Scientist: The target is a Par3/HAL N-terminal domain-containing protein from Pelagomonadales: MLDVVVRDKCIKVSCGAATQRVKWLGHVGIARYDDKTYQGWKQLGVPTKITKADGVELDPGAVVREVLNDGDTVYVSHSLEPQDAERQD

The starting design is a 93-residue minibinder: QRVYDVNAINEGLKLGKGSFIIDAILDKSKDRFIFKYEDNKEKIRAKTYDVKTGKVTDVDMDKLKLEKPYIYDVETDKDGKLKRLRPNPYANQ

The predicted pose of the binder on its target:
Amino acid sequence: MLDVVVRDKCIKVSCGAATQRVKWLGHVGIARYDDKTYQGWKQLGVPTKITKADGVELDPGAVVREVLNDGDTVYVSHSLEPQDAERQD
Amino acid sequence: QRVYDVNAINEGLKLGKGSFIIDAILDKSKDRFIFKYEDNKEKIRAKTYDVKTGKVTDVDMDKLKLEKPYIYDVETDKDGKLKRLRPNPYANQ
């Protein structure tokens, strides 16, 4: 279980054997940022940078279990800034 | 008992090389999954999978209204194929 932080939200994601790529965490975090539609990319776009709590930037192509441990937190930067939720319909 | 056959889902979705599954949302009102994925051109797309029939349809997520979304955590292999679906214990309030 990882904590994926997107802006003001912390989204808990289960990775199982953690064989996914790091960029997957970015996409999931952005999508779930909108907890009504689960289409958060309409507001935030795509992940641009994923960092650990200590500020170290992760390779988006790295395998999750090789660079992260259960209970870790990652922070997801995004390509778009929300200005007003109504405009993203 | 709701046990989903991930092999049947993978066969129905038929995602090509370079595509990988990102998210799974069960629309409980229609008993169908919406699978969000990144295609081989890094475009975000979605398909539905009907739980009863296995029918798969391309969808525009921008036009869907999900009345009772039920969030699953998705485990995939390095090629983006589905390995496991588990209900997210925190999102489904």
């Amino acid at each position: 279980m990882l904590d994926v932080v997107v802006r003001d939200k912390c989204i808990k994601v289960s990775c199982g054997a953690a064989t996914q790529r790091v960029k997957w965490l970015g996409h999931v975090g952005i999508a779930r940022y909108d907890d009504k539609t689960y289409q958060g990319w309409k507001q935030l776009g795509v992940p641009t940078k994923i960092t650990k709590a200590d500020g170290v930037e992760l390779d988006p192509g790295a395998v999750v279990r090789e660079v992260l441990n259960d209970g870790d937190t990652v922070y997801v930067s995004h390509s778009l800034e929300p200005q007003d939720a109504e405009r993203q319909d | 008992q709701r046990v989903y056959d991930v092999n049947a889902i993978n066969e129905g979705l038929k995602l090509g090389k370079g595509s990988f599954i990102i998210d799974a949302i069960l629309d409980k009102s229609k008993d169908r999954f919406i699978f969000k994925y990144e295609d081989n051109k890094e475009k975000i797309r979605a398909k539905t999978y009907d739980v009863k029939t296995g029918k798969v349809t391309d969808v525009d997520m921008d036009k869907l209204k999900l009345e009772k979304p039920y969030i699953y955590d998705v485990e995939t292999d390095k090629d983006g194929k589905l390995k496991r679906l588990r209900p997210n214990p925190y999102a489904n309030q």

Where do they meet?

Colleague: The binder's strands lie against target helices bearing Trp24, His27, Arg32 and Trp41, and its fifth strand also follows the target loop from Ser14 to Gln20. Every structure and binding outcome here is computed, not measured.

Scientist: How should a variant with K36Y, M61K and D62S rank against the start?

Colleague: Above it in predicted binding, so all three replacements carry forward. In the second strand, Tyr36 keeps lysine's contact with target Trp41 and adds a hydrogen bond to target Gln39. Binder loop residue 61 still touches that tryptophan, while Ser62 exchanges packing on target Lys42 for a backbone hydrogen bond. A ring may suit the tryptophan's flat surface, though no replacement is tested alone.

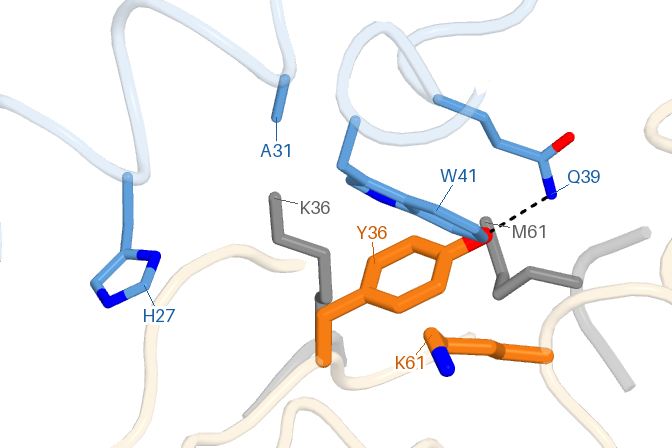
K36Y and M61K near target Gln39 and Trp41, with old side chains gray, new ones orange and target residues blue. Each close-up shows one of several predicted models, with close polar atoms joined by dashes; the text goes by what most predictions agree on, which may be fewer bonds.

Scientist: If I introduce I25V, D73Q and Y90L, does binding go down?

Colleague: Yes, it is predicted to drop, so they are discarded. Neutral Gln73 hydrogen-bonds to target Ser14 but lacks aspartate's salt bridge to target Arg32. Val25 loses a faint contact with target Tyr38, and Leu90 leaves target Met1 and Lys12.

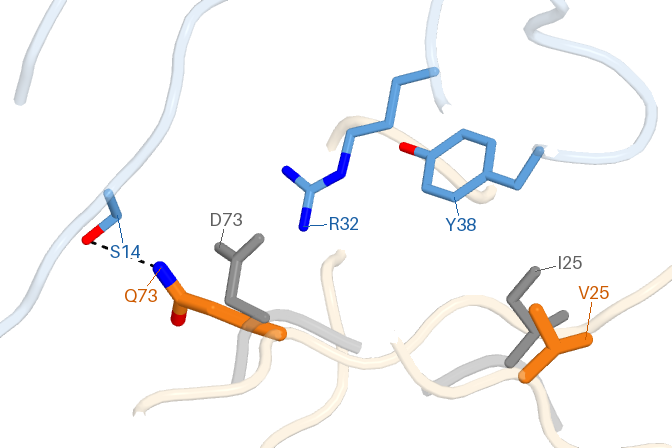
D73Q and I25V near target Ser14, Arg32 and Tyr38.

Scientist: With D23E, T76D and K78I, does the binder hold on any differently?

Colleague: Not really; the modelled hold is about the same, and they aren't kept. In the first strand, Glu23 preserves the salt bridge to target Arg32, suggesting that charge matters more than length there. Asp76 loses a backbone hydrogen bond to target Thr19, while Ile78 replaces a lysine that only grazes it.

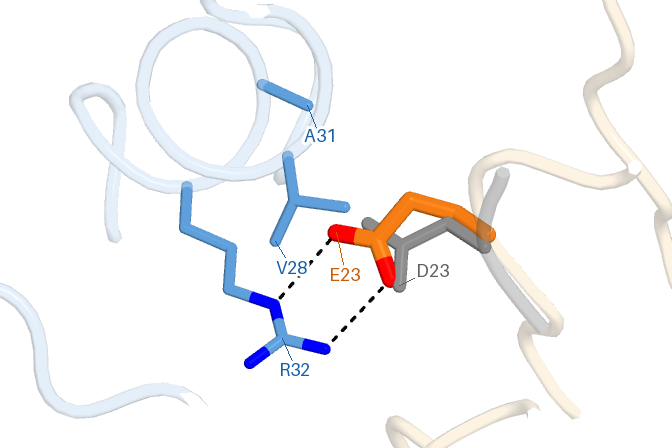
D23E near target Val28, Ala31 and Arg32.

Scientist: Is the variant with I21F and S62Q predicted to bind more strongly?

Colleague: No, it appears comparable, so the best design so far stands. Either side chain at binder position 21 merely brushes target Trp24. Gln62 gives up the backbone hydrogen bond to target Lys42, apparently at little cost.

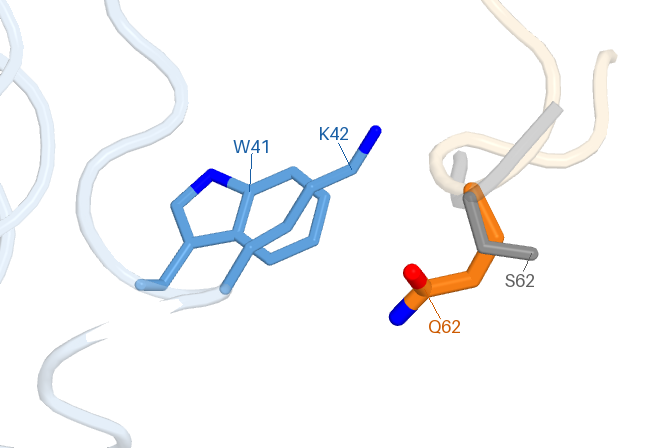
S62Q near target Trp41 and Lys42.

Scientist: In which direction do I22G and A91K push binding?

Colleague: Downward, in the prediction, so neither stays. Binder Ile22 rests against target His27 and Val28 and makes a backbone hydrogen bond to Trp24. Glycine hardly reaches them, and its flexibility may loosen the first strand. Lys91 also loses alanine's contact with target Tyr38.

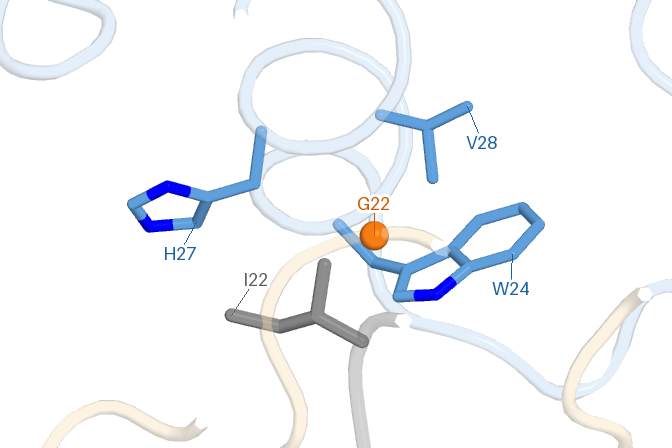
I22G near target Trp24, His27 and Val28.

Scientist: How does a variant with D23W, P69W and I71W rank against the best design so far?

Colleague: Below it in predicted binding, and it is set aside. All three tryptophans find target surface, with Trp71 reaching beyond target Tyr38 to Val28, Ala31 and Arg32. But both salt bridges to that arginine disappear, along with binder Tyr36's contacts. Added bulk seems a poor substitute for those pairings.

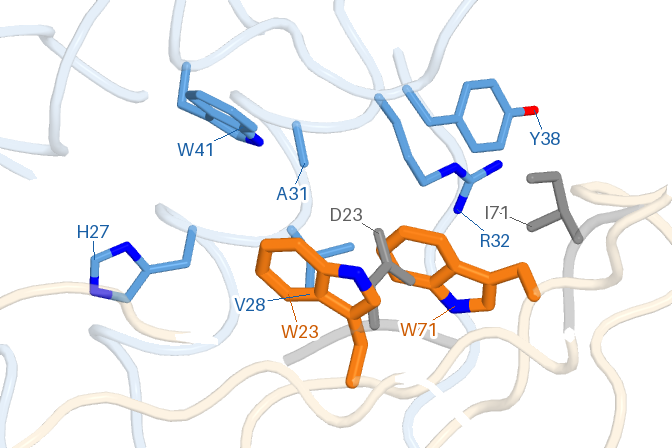
I71W and D23W near target His27, Arg32, Tyr38 and Trp41.

Scientist: If I introduce Y36F and E38S, does binding go down?

Colleague: No, it is predicted to go up, and both carry forward. Phe36 lacks the hydroxyl, so it packs against target Gln39 instead of hydrogen-bonding, and still meets Trp41. Ser38 gives up a salt bridge to target Lys23 and a hydrogen bond to His27. Those losses don't explain a gain. It may arise elsewhere, as binder Lys78 now makes backbone hydrogen bonds with target Thr19 and Arg21 and touches Val63.

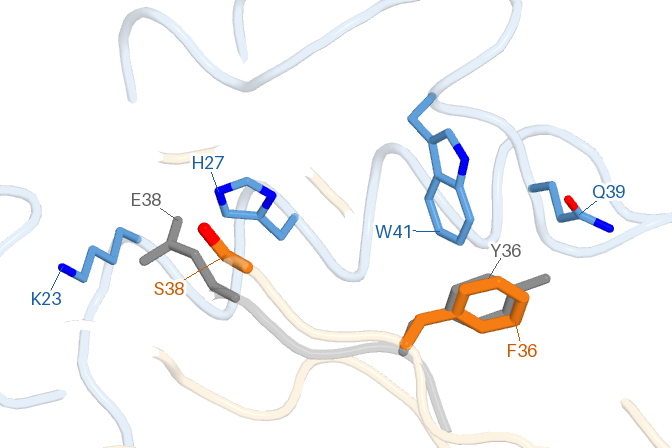
Y36F and E38S near target Lys23, His27, Gln39 and Trp41.

Scientist: If we swap in F20Y, I22N and K61Q, does the hold change?

Colleague: Yes, the binder loses much of its predicted hold, so they are dropped. The pose shifts, and Tyr20 keeps target Trp24 but loses Lys23 and His27. Neither Asn22 nor Gln61 has a steady contact, and binder Asp73 loses its salt bridge. The first strand's hydrophobic patch may tolerate polar groups poorly.

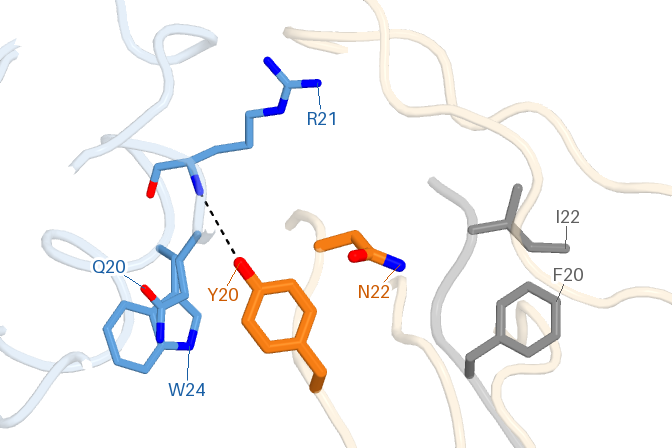
F20Y and I22N near target Gln20, Arg21 and Trp24, with the old binder laid onto the new pose.

Scientist: Is the variant with L66A, K78W and D79E predicted to bind more strongly?

Colleague: No, it appears weaker and isn't kept. All three sit in binder loops. Trp78 retains lysine's backbone hydrogen bonds, which need no particular side chain, but loses its packing against target Val63. Ala66 and Glu79 lose only marginal contacts.

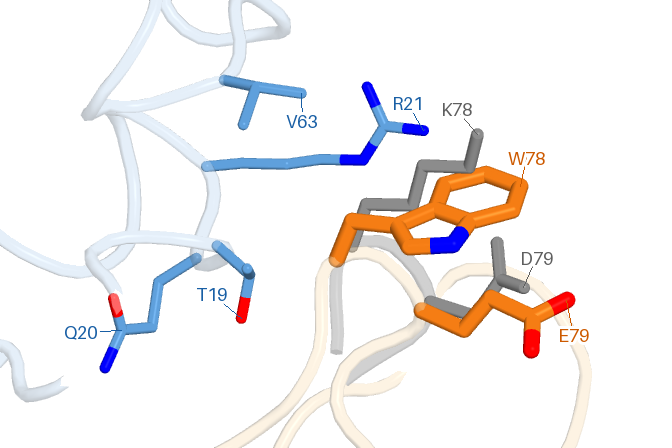
K78W and D79E near target Thr19, Arg21 and Val63.

Scientist: Which way do D23R, I44V and D73S push binding?

Colleague: Steeply downward, by prediction, so none stays. The variant can't be placed reliably, leaving its contacts unknown. It shortens a side chain touching target Trp41 and removes both acidic partners of target Arg32, with binder Arg23 possibly adding repulsion.

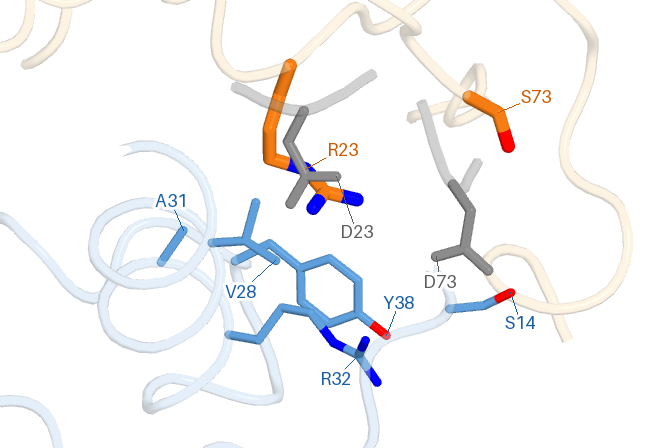
D23R and D73S near target Ser14, Val28 and Arg32.

Scientist: Where does a variant with F36Q and E75R rank?

Colleague: Far below the best design so far in predicted binding, so it is discarded. Gln36 trades ring packing for hydrogen bonds to target Trp41 and the Tyr38 backbone. Arg75 bonds to target Ser14 instead of the Ala17 backbone, and binder Lys78 loses target Thr19 and Val63. New hydrogen bonds may repay little, since polar groups must shed water to form them.

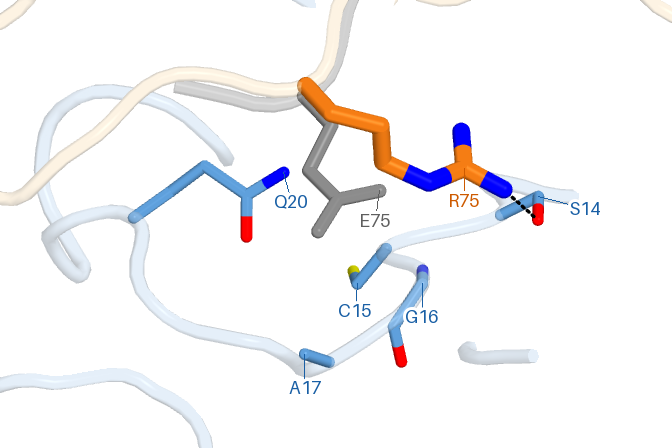
E75R near target Ser14, Cys15, Gly16 and Ala17.

Scientist: If I introduce I21W, F36V and I71W, does binding go down?

Colleague: Yes, predicted binding drops sharply, and none is kept. No dependable pose emerges to explain it. Val36 may be too short to cover target Trp41, and Trp71 may crowd target Tyr38. Trp21 replaces a residue with little contact to lose.

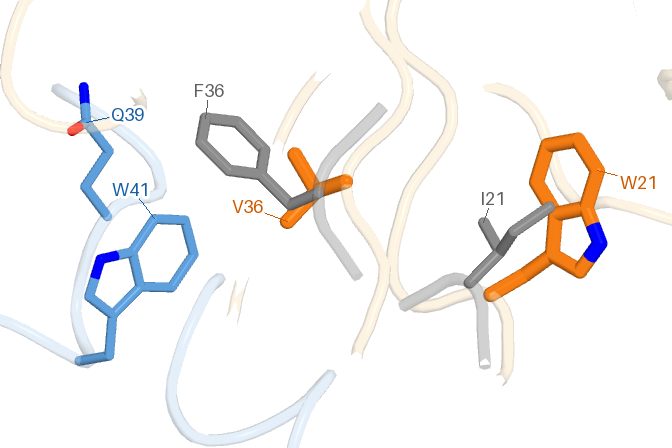
F36V and I21W, shown with target Gln39 and Trp41.

Scientist: With I44V, D73L and T76V, does the binder hold on differently?

Colleague: Yes, its modelled hold is far weaker, so they are dropped. Val44 still meets target Trp41, but Leu73 cannot form the salt bridge to target Arg32. Val76 trades the backbone hydrogen bond to target Thr19 for packing on Gln20 and Trp24, and binder Glu75 loses its contacts. The fifth strand seems to depend on its polar pairings.

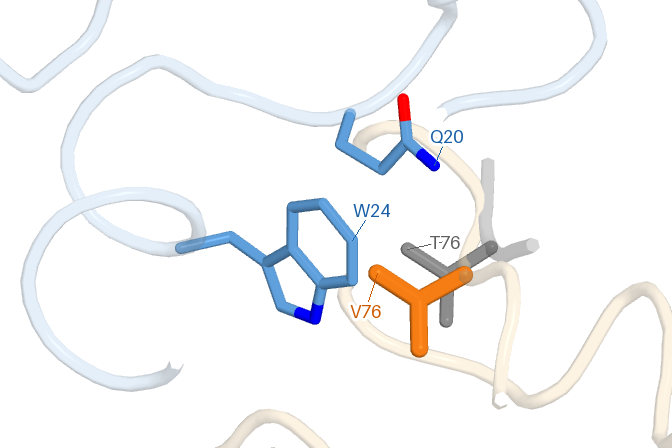
T76V near target Gln20 and Trp24.

Scientist: Is the variant with D23N, F36I and D77S predicted to bind more strongly?

Colleague: No, it appears much weaker and is set aside. Asn23 has aspartate's shape without its charge, and only skims target Arg32. Ile36 keeps target Trp41 but loses Gln39. Ser77 makes no steady contact, and neighbouring binder Lys78 loses its backbone hydrogen bonds.

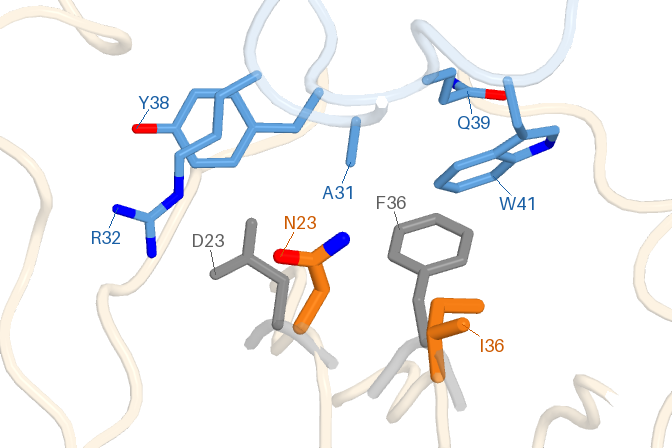
D23N and F36I near target Arg32, Gln39 and Trp41.

Scientist: In which direction do K61M, I71V and T76N push binding?

Colleague: Strongly upward, in the prediction, and all three carry forward. The restored Met61 lies against target Trp41, which lysine only grazes at this stage. The smaller Val71 keeps target Tyr38 and adds Arg32. Asn76 retains the bond to target Thr19 and gains a backbone-to-backbone hydrogen bond with Gln20. Binder Asp23 and Ile25 also gain packing, suggesting a closer overall fit, though the credit can't be divided.

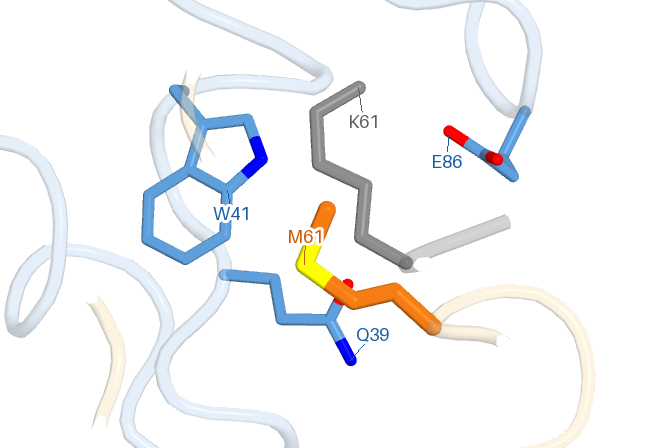
K61M near target Gln39, Trp41 and Glu86.

Scientist: How should a variant with F20K, I25K and F36H rank against that design?

Colleague: Far below it in predicted binding, so it isn't kept. Its placement is too uncertain to read contacts. The replaced residues cover target Trp24, Tyr38 and Trp41 respectively, and charged or more polar side chains probably suit those rings less well.

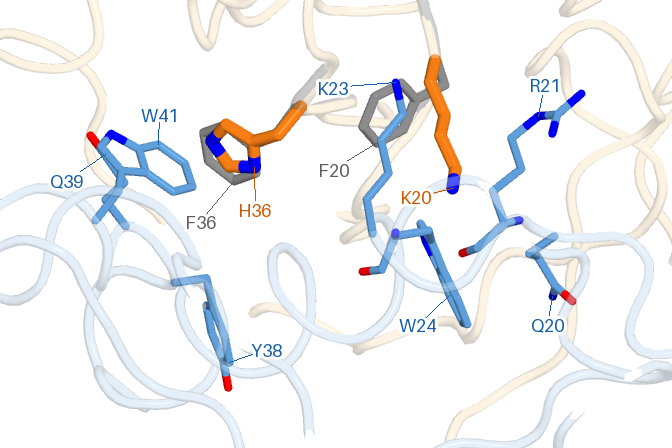
F36H and F20K near target Lys23, Trp24, Gln39 and Trp41, with the variant laid onto the earlier design's pose.

Scientist: If I introduce F36Q, N76D and K83M, does binding go down?

Colleague: Yes, it is expected to drop, and none stays. Gln36 again substitutes hydrogen bonds for ring packing, and binder Met61 leaves target Trp41. Asp76 loses the bonds to target Thr19 and Gln20, while Met83 loses only glancing contacts. Aspartate at 76 appears in an earlier, level variant too, so it isn't clearly to blame.

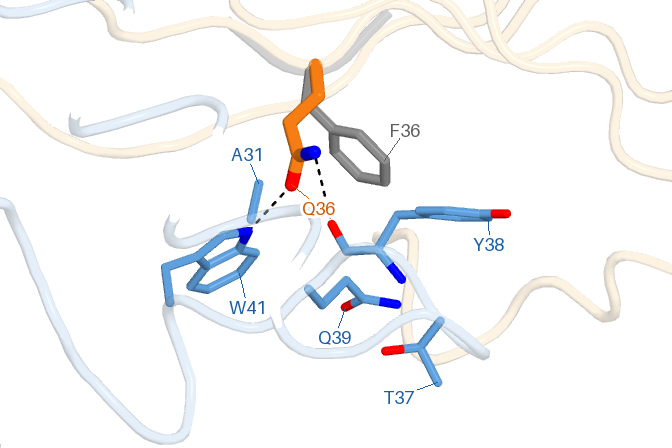
F36Q near target Tyr38, Gln39 and Trp41.

Scientist: If we swap in L66V and E75D, does the hold change?

Colleague: Yes, the predicted hold weakens, so both are discarded. Each keeps its chemistry but loses a carbon. Val66 no longer meets target Tyr38, and Asp75 loses the packing on target Gly16 and the hydrogen bond to the Ala17 backbone. Reach probably matters at one or both positions.

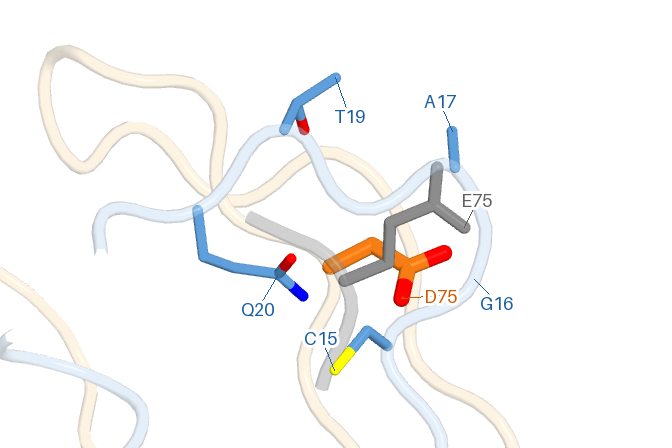
E75D near target Cys15, Gly16, Ala17 and Gln20.

Scientist: Which design is best overall?

Colleague: The one carrying K36F, E38S, D62S, I71V and T76N relative to the start. It has a confidently modelled interface and far better predicted binding: QRVYDVNAINEGLKLGKGSFIIDAILDKSKDRFIFFYSDNKEKIRAKTYDVKTGKVTDVDMSKLKLEKPYVYDVENDKDGKLKRLRPNPYANQ

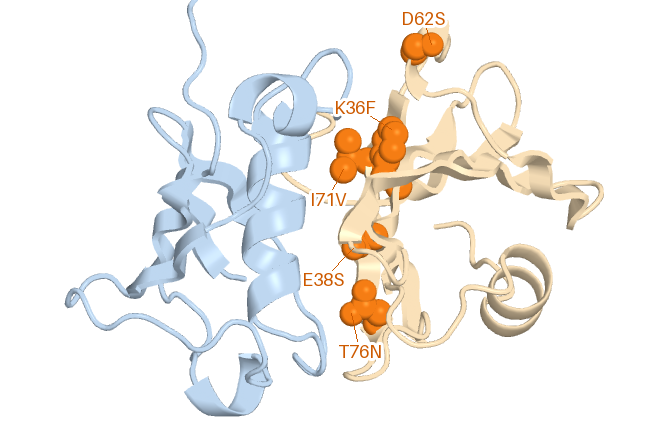
The final complex, with the target pale blue, the binder pale orange and side chains that differ from the start as orange spheres.

Scientist: What does this target want from a binder?

Colleague: The predictions favor hydrophobic cover for its aromatic residues. Binder Phe20 and Ile22 meet target Trp24 and His27; binder Phe36, Ile44 and Met61 meet target Trp41; and binder Ile25, Leu66, Pro69 and Val71 meet target Tyr38. They also favor acids at binder positions 23 and 73 for target Arg32, with binder Glu75, Asn76 and Lys78 hydrogen-bonding along the target loop from Ala17 to Arg21, largely through backbone atoms.

Because the replacements come in groups, each preference is an inference. Still, the predictions argue against removing either acidic partner of the arginine, putting polar residues in the hydrophobic patches, placing tryptophan at binder position 71, or shortening binder Leu66 and Glu75 together.